A nanobody against a DUF1934 domain-containing protein

The starting design was a nanobody that lay across several strands of a DUF1934 domain-containing protein from Eubacteriales and enclosed one of its loops. All structures and outcomes described here are computational predictions, not experimental measurements. Residues are numbered sequentially along each chain, not by an antibody convention.

Target sequence: MEKILIEIKGTQRYGKDTDVTELTTFGTIRDDGVAYIIRYKEELEEPEESVTVTVRVNKDESAVEMTRSGRSHASLLIERSKRHLCNYGTEFGNMLMGVYGRDIEADIENGRFDFEYDIDFNGAVASQNKVRLSFYKTAQ

Starting nanobody: QVQLVESGGGLVQAGGSLRLSCAASGFPIEVLPTAWYRQAPGKEREWVAAILNGDGNIKYADSVKGRFTISRDNAKNTVYLQMNSLKPEDTAVYYCYVIPFRDYWGQGTQVTVSA

Predicted structure:
């Protein structure tokens, strides 16, 4: 497991509207032979609001598994050109989301992963999403 | 840019009613799950009511069932919380909340219920 500095840029399109989010944090990367696995925490308001994010990017760029664990829990399977039903668990119940993978790029040489996917509820597209992870080994 | 603005809070006597509004911008309110949370002084933020899956699947916390009603007006891009039979225990800042992936919260609106 290797320590890294991570910049996360999320772009979410809701019809004509666009929202952009950015986060810079520390995390880890490891290589299990099949995938690159990035893990980091999002610190929210105290005291109990810490979210752990795990992003597993297949080296062959076929799929990304993204798990977000905190107040809400989701494990998304983003597979190129396929739709999967994913469970999103909350304090007030579980929701089924359709997740359709559009593109996955795993550029380990430049420390950059990019992926695009659509979220739907009951077949009605809610958002079109892009994520860029840029990561850097700590220089110590 | 996703924004949520709560309004309709205030001071009310026990047994009274208030209607809270959560005006959304940056997305159509019907496409994302929406919830109301509240936080009383010195307590943790707690869930109150939710509309799930964009299709009107509605849930309530046990403490408010039968007294509170969540609803939505898609034309106004607004979610409502009708609060009836209010009790002093309902005193809190009420927050609108939307998911997925990045949690979006409003600024909150204060509700104060006097004995």
């Amino acid at each position: 497991m290797e320590k890294i500095l991570i910049e996360i840029k999320g772009t979410q399109r809701y019809g004509k509207d666009t929202d952009v989010t950015e986060l810079t944090t520390f995390g880890t990367i490891r290589d299990d032979g099949v995938a690159y696995i990035i893990r980091y925490k999002e610190e929210l308001e105290e005291p109990e609001e810490s979210v752990t994010v795990t992003v597993r990017v297949n080296k062959d760029e076929s799929a990304v598994e993204m798990t977000r664990s905190g107040r809400s829990h989701a494990s998304l399977l983003i597979e190129r050109s396929k739709r999967h039903l994913c469970n999103y668990g909350t304090e007030f119940g579980n929701m089924l989301m359709g997740v359709y993978g559009r593109d996955i790029e795993a550029d380990i040489e430049n420390g950059r992963f990019d992926f695009e996917y659509d979220i739907d509820f009951n077949g009605a597209v809610a958002s079109q999403n892009k994520v860029r992870l840029s990561f850097y080994k700590t220089a110590q | 840019q996703v924004q949520l603005v709560e309004s309709g809070g205030g001071l009310v006597q026990a047994g009274g009613s208030l209607r809270l509004s959560c005006a959304a911008s940056g997305f159509p309110i019907e496409v994302l799950p929406t919830a109301w949370y509240r936080q009383a002084p010195g307590k943790e933020r707690e869930w109150v009511a939710a509309i799930l899956n964009g299709d009107g699947n509605i849930k309530y916390a046990d403490s408010v069932k039968g007294r509170f009603t969540i609803s939505r007006d898609n034309a106004k891009n607004t979610v409502y919380l009708q609060m009836n039979s209010l009790k002093p225990e309902d005193t809190a800042v009420y927050y609108c909340y939307v998911i997925p992936f990045r949690d979006y919260w409003g600024q909150g609106t204060q509700v104060t219920v006097s004995a």

The target's loop residue Phe92 sat among the binder's Ala35, Tyr37, Trp47, Ala50, Leu52 and Ile99. In CDR1, Phe27, Pro28 and Leu32 rested on target Tyr14, while Pro33 met target Met95 and Phe121. CDR3 placed Phe101 against target Leu76, Met97 and Ile119. Each variant was built on and compared with the template, the best design up to that point.

The variant Val31Asn/Leu32Phe/Asn53Thr/Phe101Trp scored below the starting design. In CDR3, Trp101 kept a backbone hydrogen bond to target Arg68 but traded Met97 and Ile119 for Met66, Thr67 and Ala74. Phe32 added target Ala126, and Thr53 settled against Phe121. However, binder Tyr37 left target Phe92, and Pro100 left Tyr88 and Met97. These hydrophobic losses may have outweighed the additions.

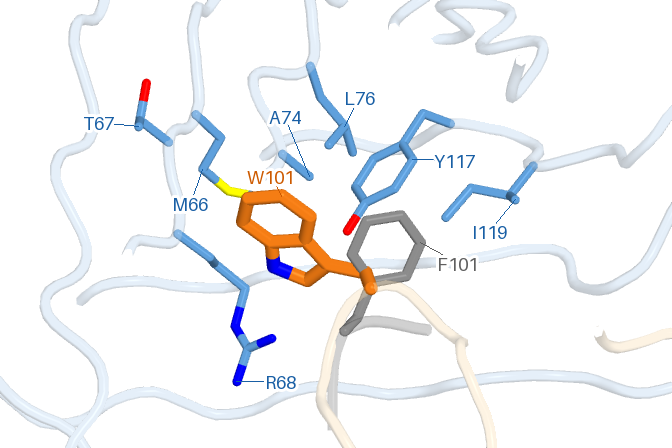
Phe101Trp near target Met66, Arg68 and Leu76, with the old side chain gray, the new one orange and target residues blue. Here and below, any dashes link polar atoms that lie close in one sampled model; the description keeps to bonds found in a majority of the models.

With Pro28Gln/Val31Asn, computed binding went down. Gln28 found no lasting partner where proline had touched target Tyr14, and position 31 moved from target Ala126 to Ala124. Binder Leu32 also lost Tyr14, and Val2 lost target Asp19, suggesting that this edge of the interface had loosened.

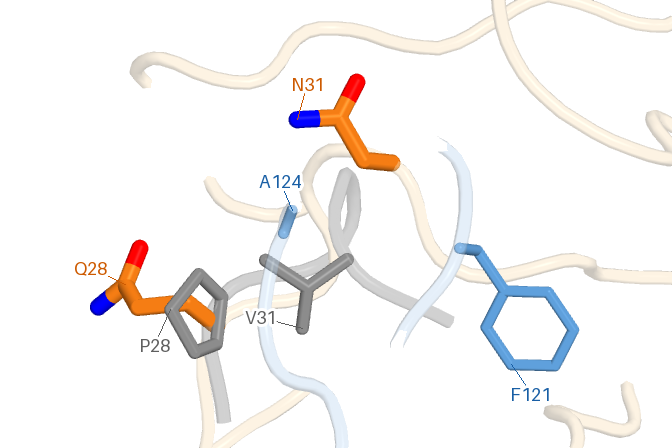
Val31Asn and Pro28Gln with target Phe121 and Ala124, the old binder laid onto the new pose.

Phe27Met/Pro28Gln/Lys59Arg/Pro100Val brought a predicted gain and became the template. Met27 stayed on target Tyr14, which Gln28 only grazed. In CDR2, Arg59 hydrogen-bonded to the backbone of target Phe92, a residue the lysine had hardly reached. In CDR3, Val100 lay against target Tyr14 and Ile119 instead of Tyr88 and Met97. Arginine's far-reaching hydrogen-bond donors and valine's compact hydrophobic branch were both plausible contributors.

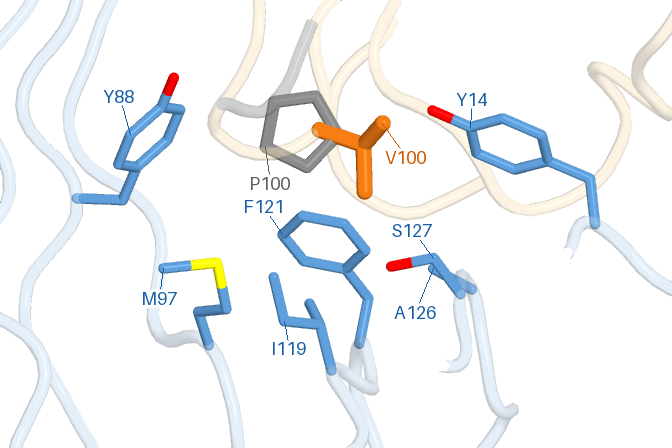
Pro100Val among target Tyr14, Tyr88, Met97 and Ile119.

Arg59Lys/Tyr97Ile scored far below the new template. Lys59 lost the bond to the target's Phe92 backbone, and Ile97 in CDR3 lacked the contact that tyrosine had made with that residue. Although binder Ile99 moved onto Phe92, two holds on this loop had gone together, which probably mattered.

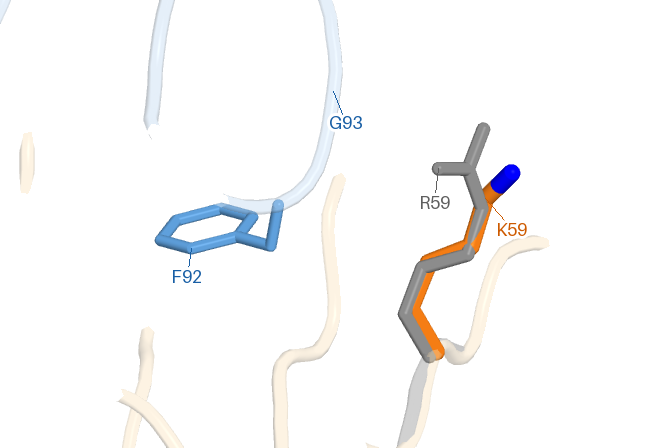
Arg59Lys beside target Phe92 and Gly93.

Val31Asn/Asn53Pro raised computed binding, and both substitutions were carried forward. In CDR2, Asn53 had only skimmed the target, whereas Pro53 rested on Met95 and Phe121. A rigid, nonpolar ring seemed well suited to that hydrophobic patch. Asn31 made weaker contact than valine had with the target around Ala124, so the contacts pointed to the proline, though it was not tested alone.

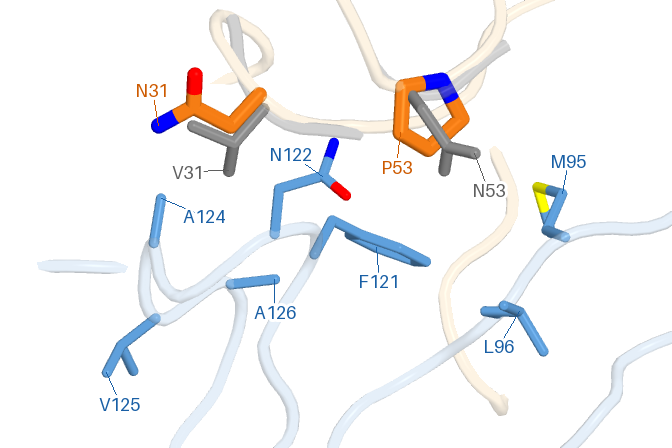
Asn53Pro and Val31Asn near target Met95, Phe121, Ala124 and Ala126.

Thr34Val/Leu52Ile/Phe101Trp scored above the template and replaced it. Position 34 had no stable target contact before or after, and Ile52 kept leucine's partners, target Phe92 and Met95. Trp101 lay along target Met66, Thr67, Arg68 and Leu76, adding Thr67 but giving up Ala74 and Ile119. Meanwhile, binder Met27 and Gln28 gained backbone hydrogen bonds with target Asp17 and Tyr14, respectively. Tryptophan had also appeared in a losing variant, so any benefit from it apparently depended on its surroundings.

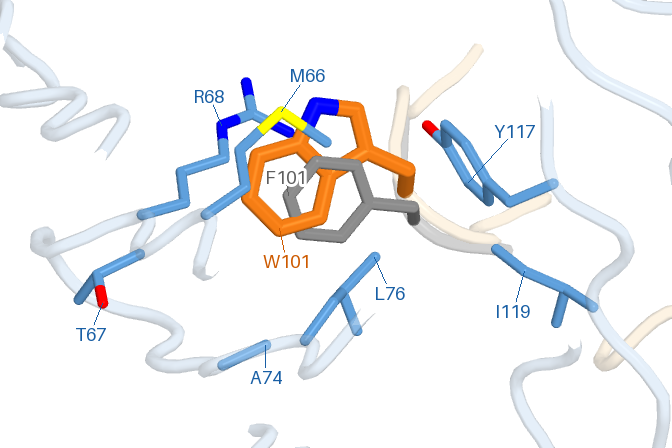
Phe101Trp beside target Met66, Thr67, Arg68 and Leu76.

For Leu32Tyr/Ala50Lys, the predicted loss was large, and no reliable binding pose emerged. In the template, Leu32 lay against target Tyr14 and Ala126, and Ala50 against Phe92. A long, charged lysine might have crowded the site holding Phe92, or tyrosine might have been too bulky in CDR1, but the model could not settle this.

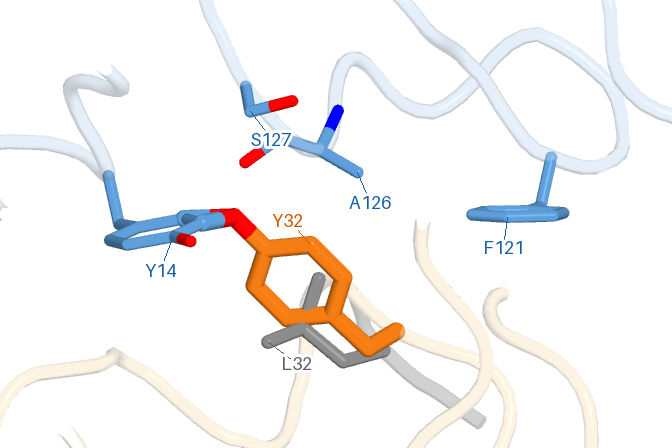
Leu32Tyr with target Tyr14, Phe121 and Ala126.

Asn31Asp/Leu32Trp/Ile99Leu drove computed binding far down. Asp31 lost the hydrogen bond that asparagine had made to the backbone of target Val125, perhaps because a carboxylate cannot donate one. Trp32 spread onto target Ile119, Phe121 and Ser127, and Leu99 added Thr90 and Met95. Yet binder Met27 and Gln28 lost their backbone bonds, so the broader packing may have come at the expense of CDR1's fit.

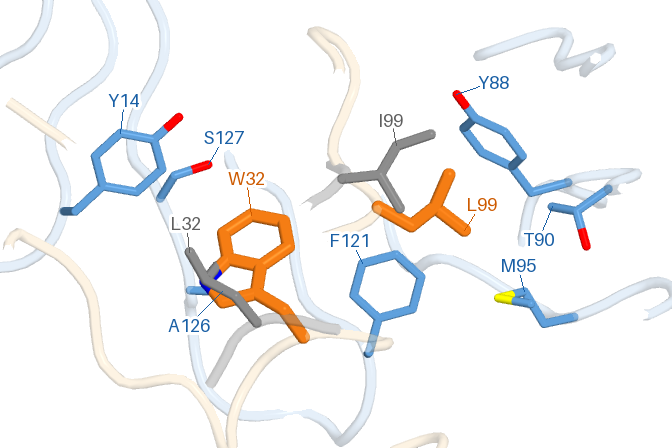
Leu32Trp and Ile99Leu among target Tyr14, Tyr88, Met95 and Phe121.

Pro33Gly/Trp101Tyr/Arg102Ser/Tyr104Gln scored far below the template. The pose shifted, and Tyr101 lay on target Tyr14 and Asp19, away from tryptophan's site around Arg68. Gly33 gave up target Met95 and Phe121, Ser102 lost arginine's salt bridge to target Asp19, and Gln104 lost tyrosine's hydrogen bonds to target Tyr14 and Asp19. With so many anchors removed, no single cause stood out.

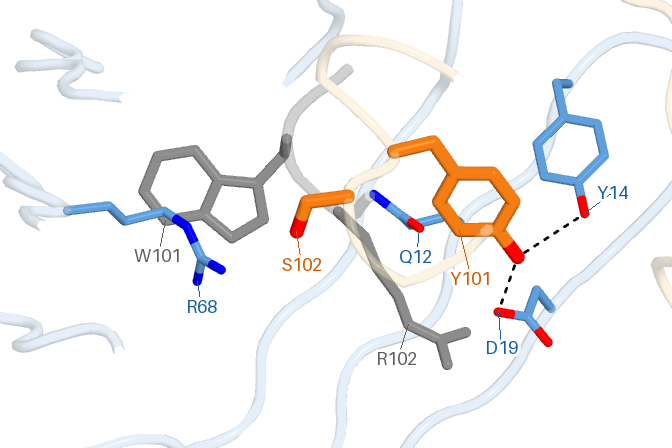
Trp101Tyr and Arg102Ser near target Tyr14, Asp19 and Arg68, the old binder laid onto the new pose.

Gln28Val/Val100Tyr also produced a large predicted loss. In the template, Gln28 ran along target Tyr14, Gly15 and Lys16, hydrogen-bonding to Asp17 and to the Tyr14 backbone. The shorter, nonpolar valine kept only the packing on Tyr14. Tyr100 left target Ile119 for the polar Gln12 and Ser127, suggesting that its ring did not fit where valine had sat.

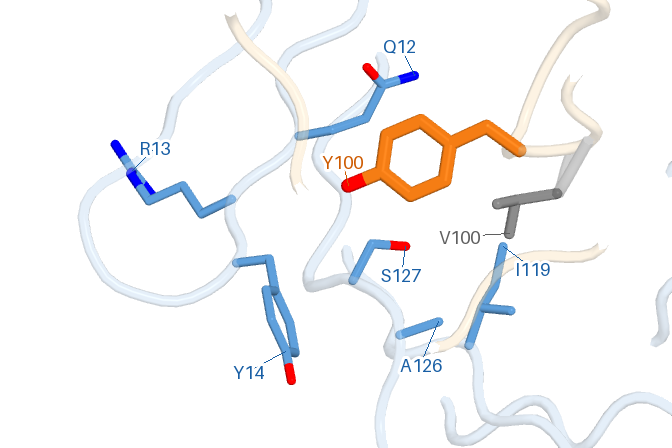
Val100Tyr near target Gln12, Ile119 and Ser127.

With Gly26Pro/Asn31Gly/Ala50Ile, computed binding dropped steeply, and the variant could not be placed on the target with confidence. Gly26 had only brushed target Asp17, but proline would restrict the CDR1 backbone. Gly31 removed the side chain next to target Ala124 and Val125, and Ile50 added bulk at a position facing Phe92. Any of these could have contributed.

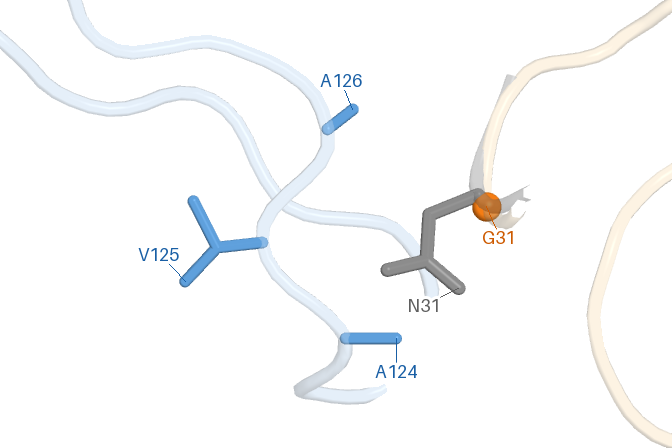
Asn31Gly with target Ala124, Val125 and Ala126, the variant laid onto the template's pose.

Asn31Gln/Leu32Lys scored far lower than the template. Gln31, one methylene longer than asparagine, still touched target Ala124 but missed the Val125 backbone bond. Lys32 kept leucine's partners, target Tyr14 and Ala126, while bringing a charge to a largely nonpolar spot. Binder Met27 and Gln28 again lost their backbone bonds, hinting that the two ends of this CDR1 stretch were coupled.

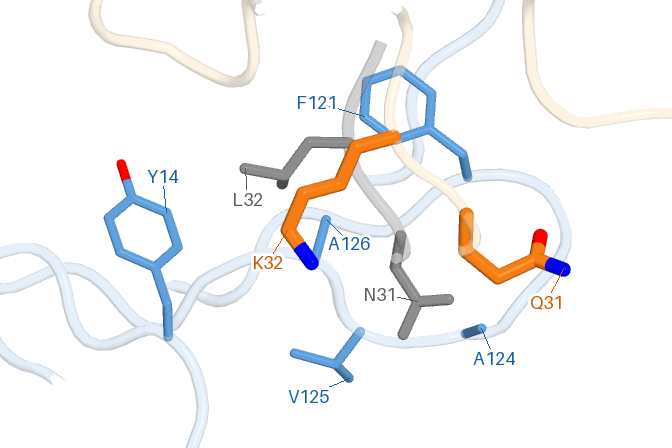
Asn31Gln and Leu32Lys beside target Tyr14, Ala124, Val125 and Ala126.

Asn31Gly/Pro33Tyr/Arg59Val/Asp103Glu gave a large predicted loss and no trustworthy pose. Valine could not reproduce Arg59's hydrogen bonds to the backbone of target Phe92 and Asn94. Tyrosine replaced the compact Pro33 against target Met95 and Phe121, and glycine again removed Asn31's amide. Asp103 had only lightly touched target Arg68, and the effect of lengthening it remained unknown.

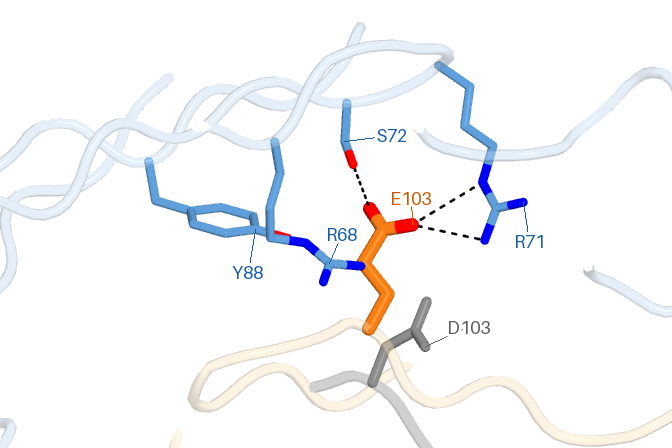
Asp103Glu near target Arg68, Arg71 and Ser72.

With Gly26Asp/Leu32Gln/Ala50Ser/Gly54Leu, computed binding went sharply down, and the pose was again uncertain. Gln32 and Ser50 put polar groups where nonpolar ones had met target Tyr14 and Phe92, respectively. The two glycines, at the margins near target Asp17 and Asn122, may have allowed loop shapes that larger residues resist. There were no dependable contacts to test these explanations.

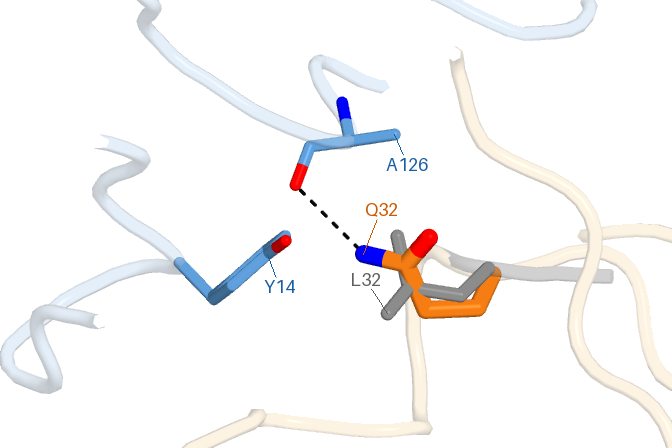
Leu32Gln with target Tyr14 and Ala126.

Gln28Glu/Pro53Leu/Ile99Trp scored far below the template. Glu28 put a negative charge close to target Asp17, probably turning a hydrogen bond into a repulsion. Leu53 kept proline's contact with target Phe121. Trp99 reached beyond target Tyr88 to Ala74, Met97 and Phe121, but binder Asn31 and Arg59 lost their bonds to the target's Val125 and Asn94 backbones.

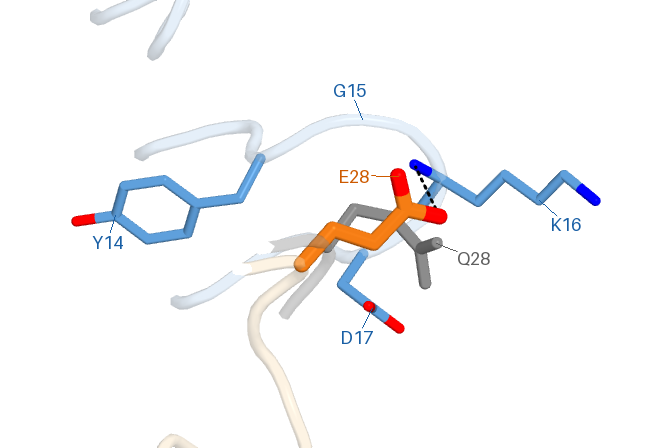
Gln28Glu beside target Tyr14, Gly15, Lys16 and Asp17.

Gln28Asp/Trp101Phe lowered computed binding. Short and acidic, Asp28 made only glancing contact with target Tyr14 and Asp17, in place of glutamine's network. Phe101 retained target Met66 and the backbone bond to Arg68, but no longer packed against Thr67, Arg68 or Leu76. Both smaller side chains covered less of the target, and either could have accounted for the loss.

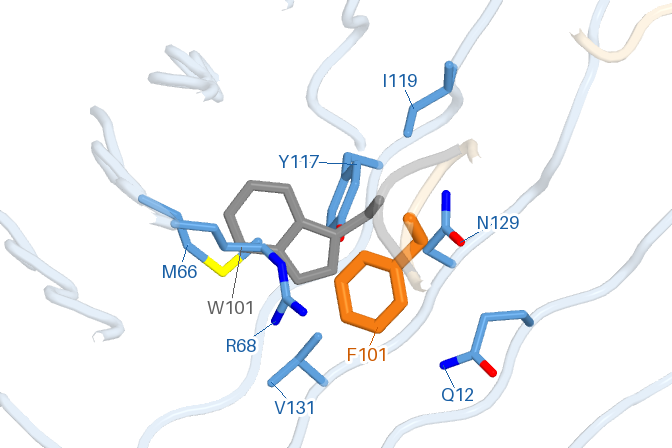
Trp101Phe near target Met66, Arg68 and Ile119.

The best design overall carried Phe27Met/Pro28Gln/Val31Asn/Thr34Val/Leu52Ile/Asn53Pro/Lys59Arg/Pro100Val/Phe101Trp. Its computed binding was far above that of the starting design, and its interface was modelled with confidence.

Final nanobody: QVQLVESGGGLVQAGGSLRLSCAASGMQIENLPVAWYRQAPGKEREWVAAIIPGDGNIRYADSVKGRFTISRDNAKNTVYLQMNSLKPEDTAVYYCYVIVWRDYWGQGTQVTVSA

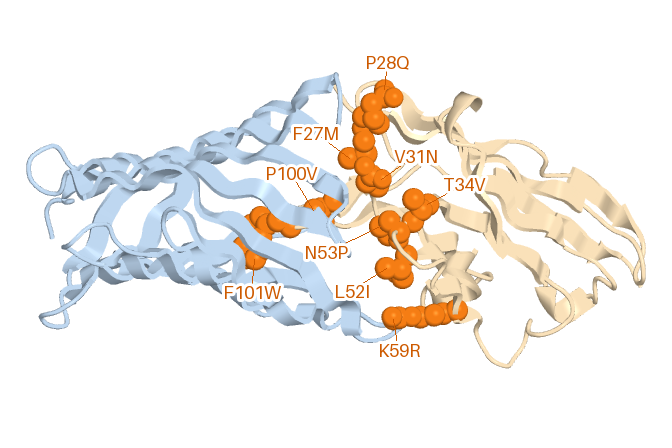
The whole final complex, with the target pale blue, the binder pale orange and side chains that differ from the start as orange spheres.

Because substitutions always came in groups, the preferences at single positions remained inferences. The predictions favored enclosing target Phe92 with aromatic side chains at binder positions 37, 47 and 97, small alanines at 35 and 50, and a branched aliphatic residue at 52, while Arg59 bonded to the target loop's backbone. They favored prolines at 33 and 53 against target Phe121, Ile99 against Tyr88, a compact Val100 against Ile119 and, in the final setting, Trp101 across Met66 to Arg68 and Leu76.

Along the target's Tyr14 edge, the favored binder residues were Met27, a neutral, hydrogen-bonding Gln28 and a medium-sized hydrophobic Leu32, with Arg102 and Tyr104 engaging target Asp19. Nearby, Asn31 bonded to the target's Val125 backbone. The two amides, at 28 and 31, appeared to fit only once other positions had changed. The predictions disfavored variants with acids at 28, aromatic or polar replacements for Leu32, anything larger than alanine at 50, or added bulk at 99 and 100. Extra packing repeatedly failed to pay when hydrogen bonds to the target's backbone were lost with it.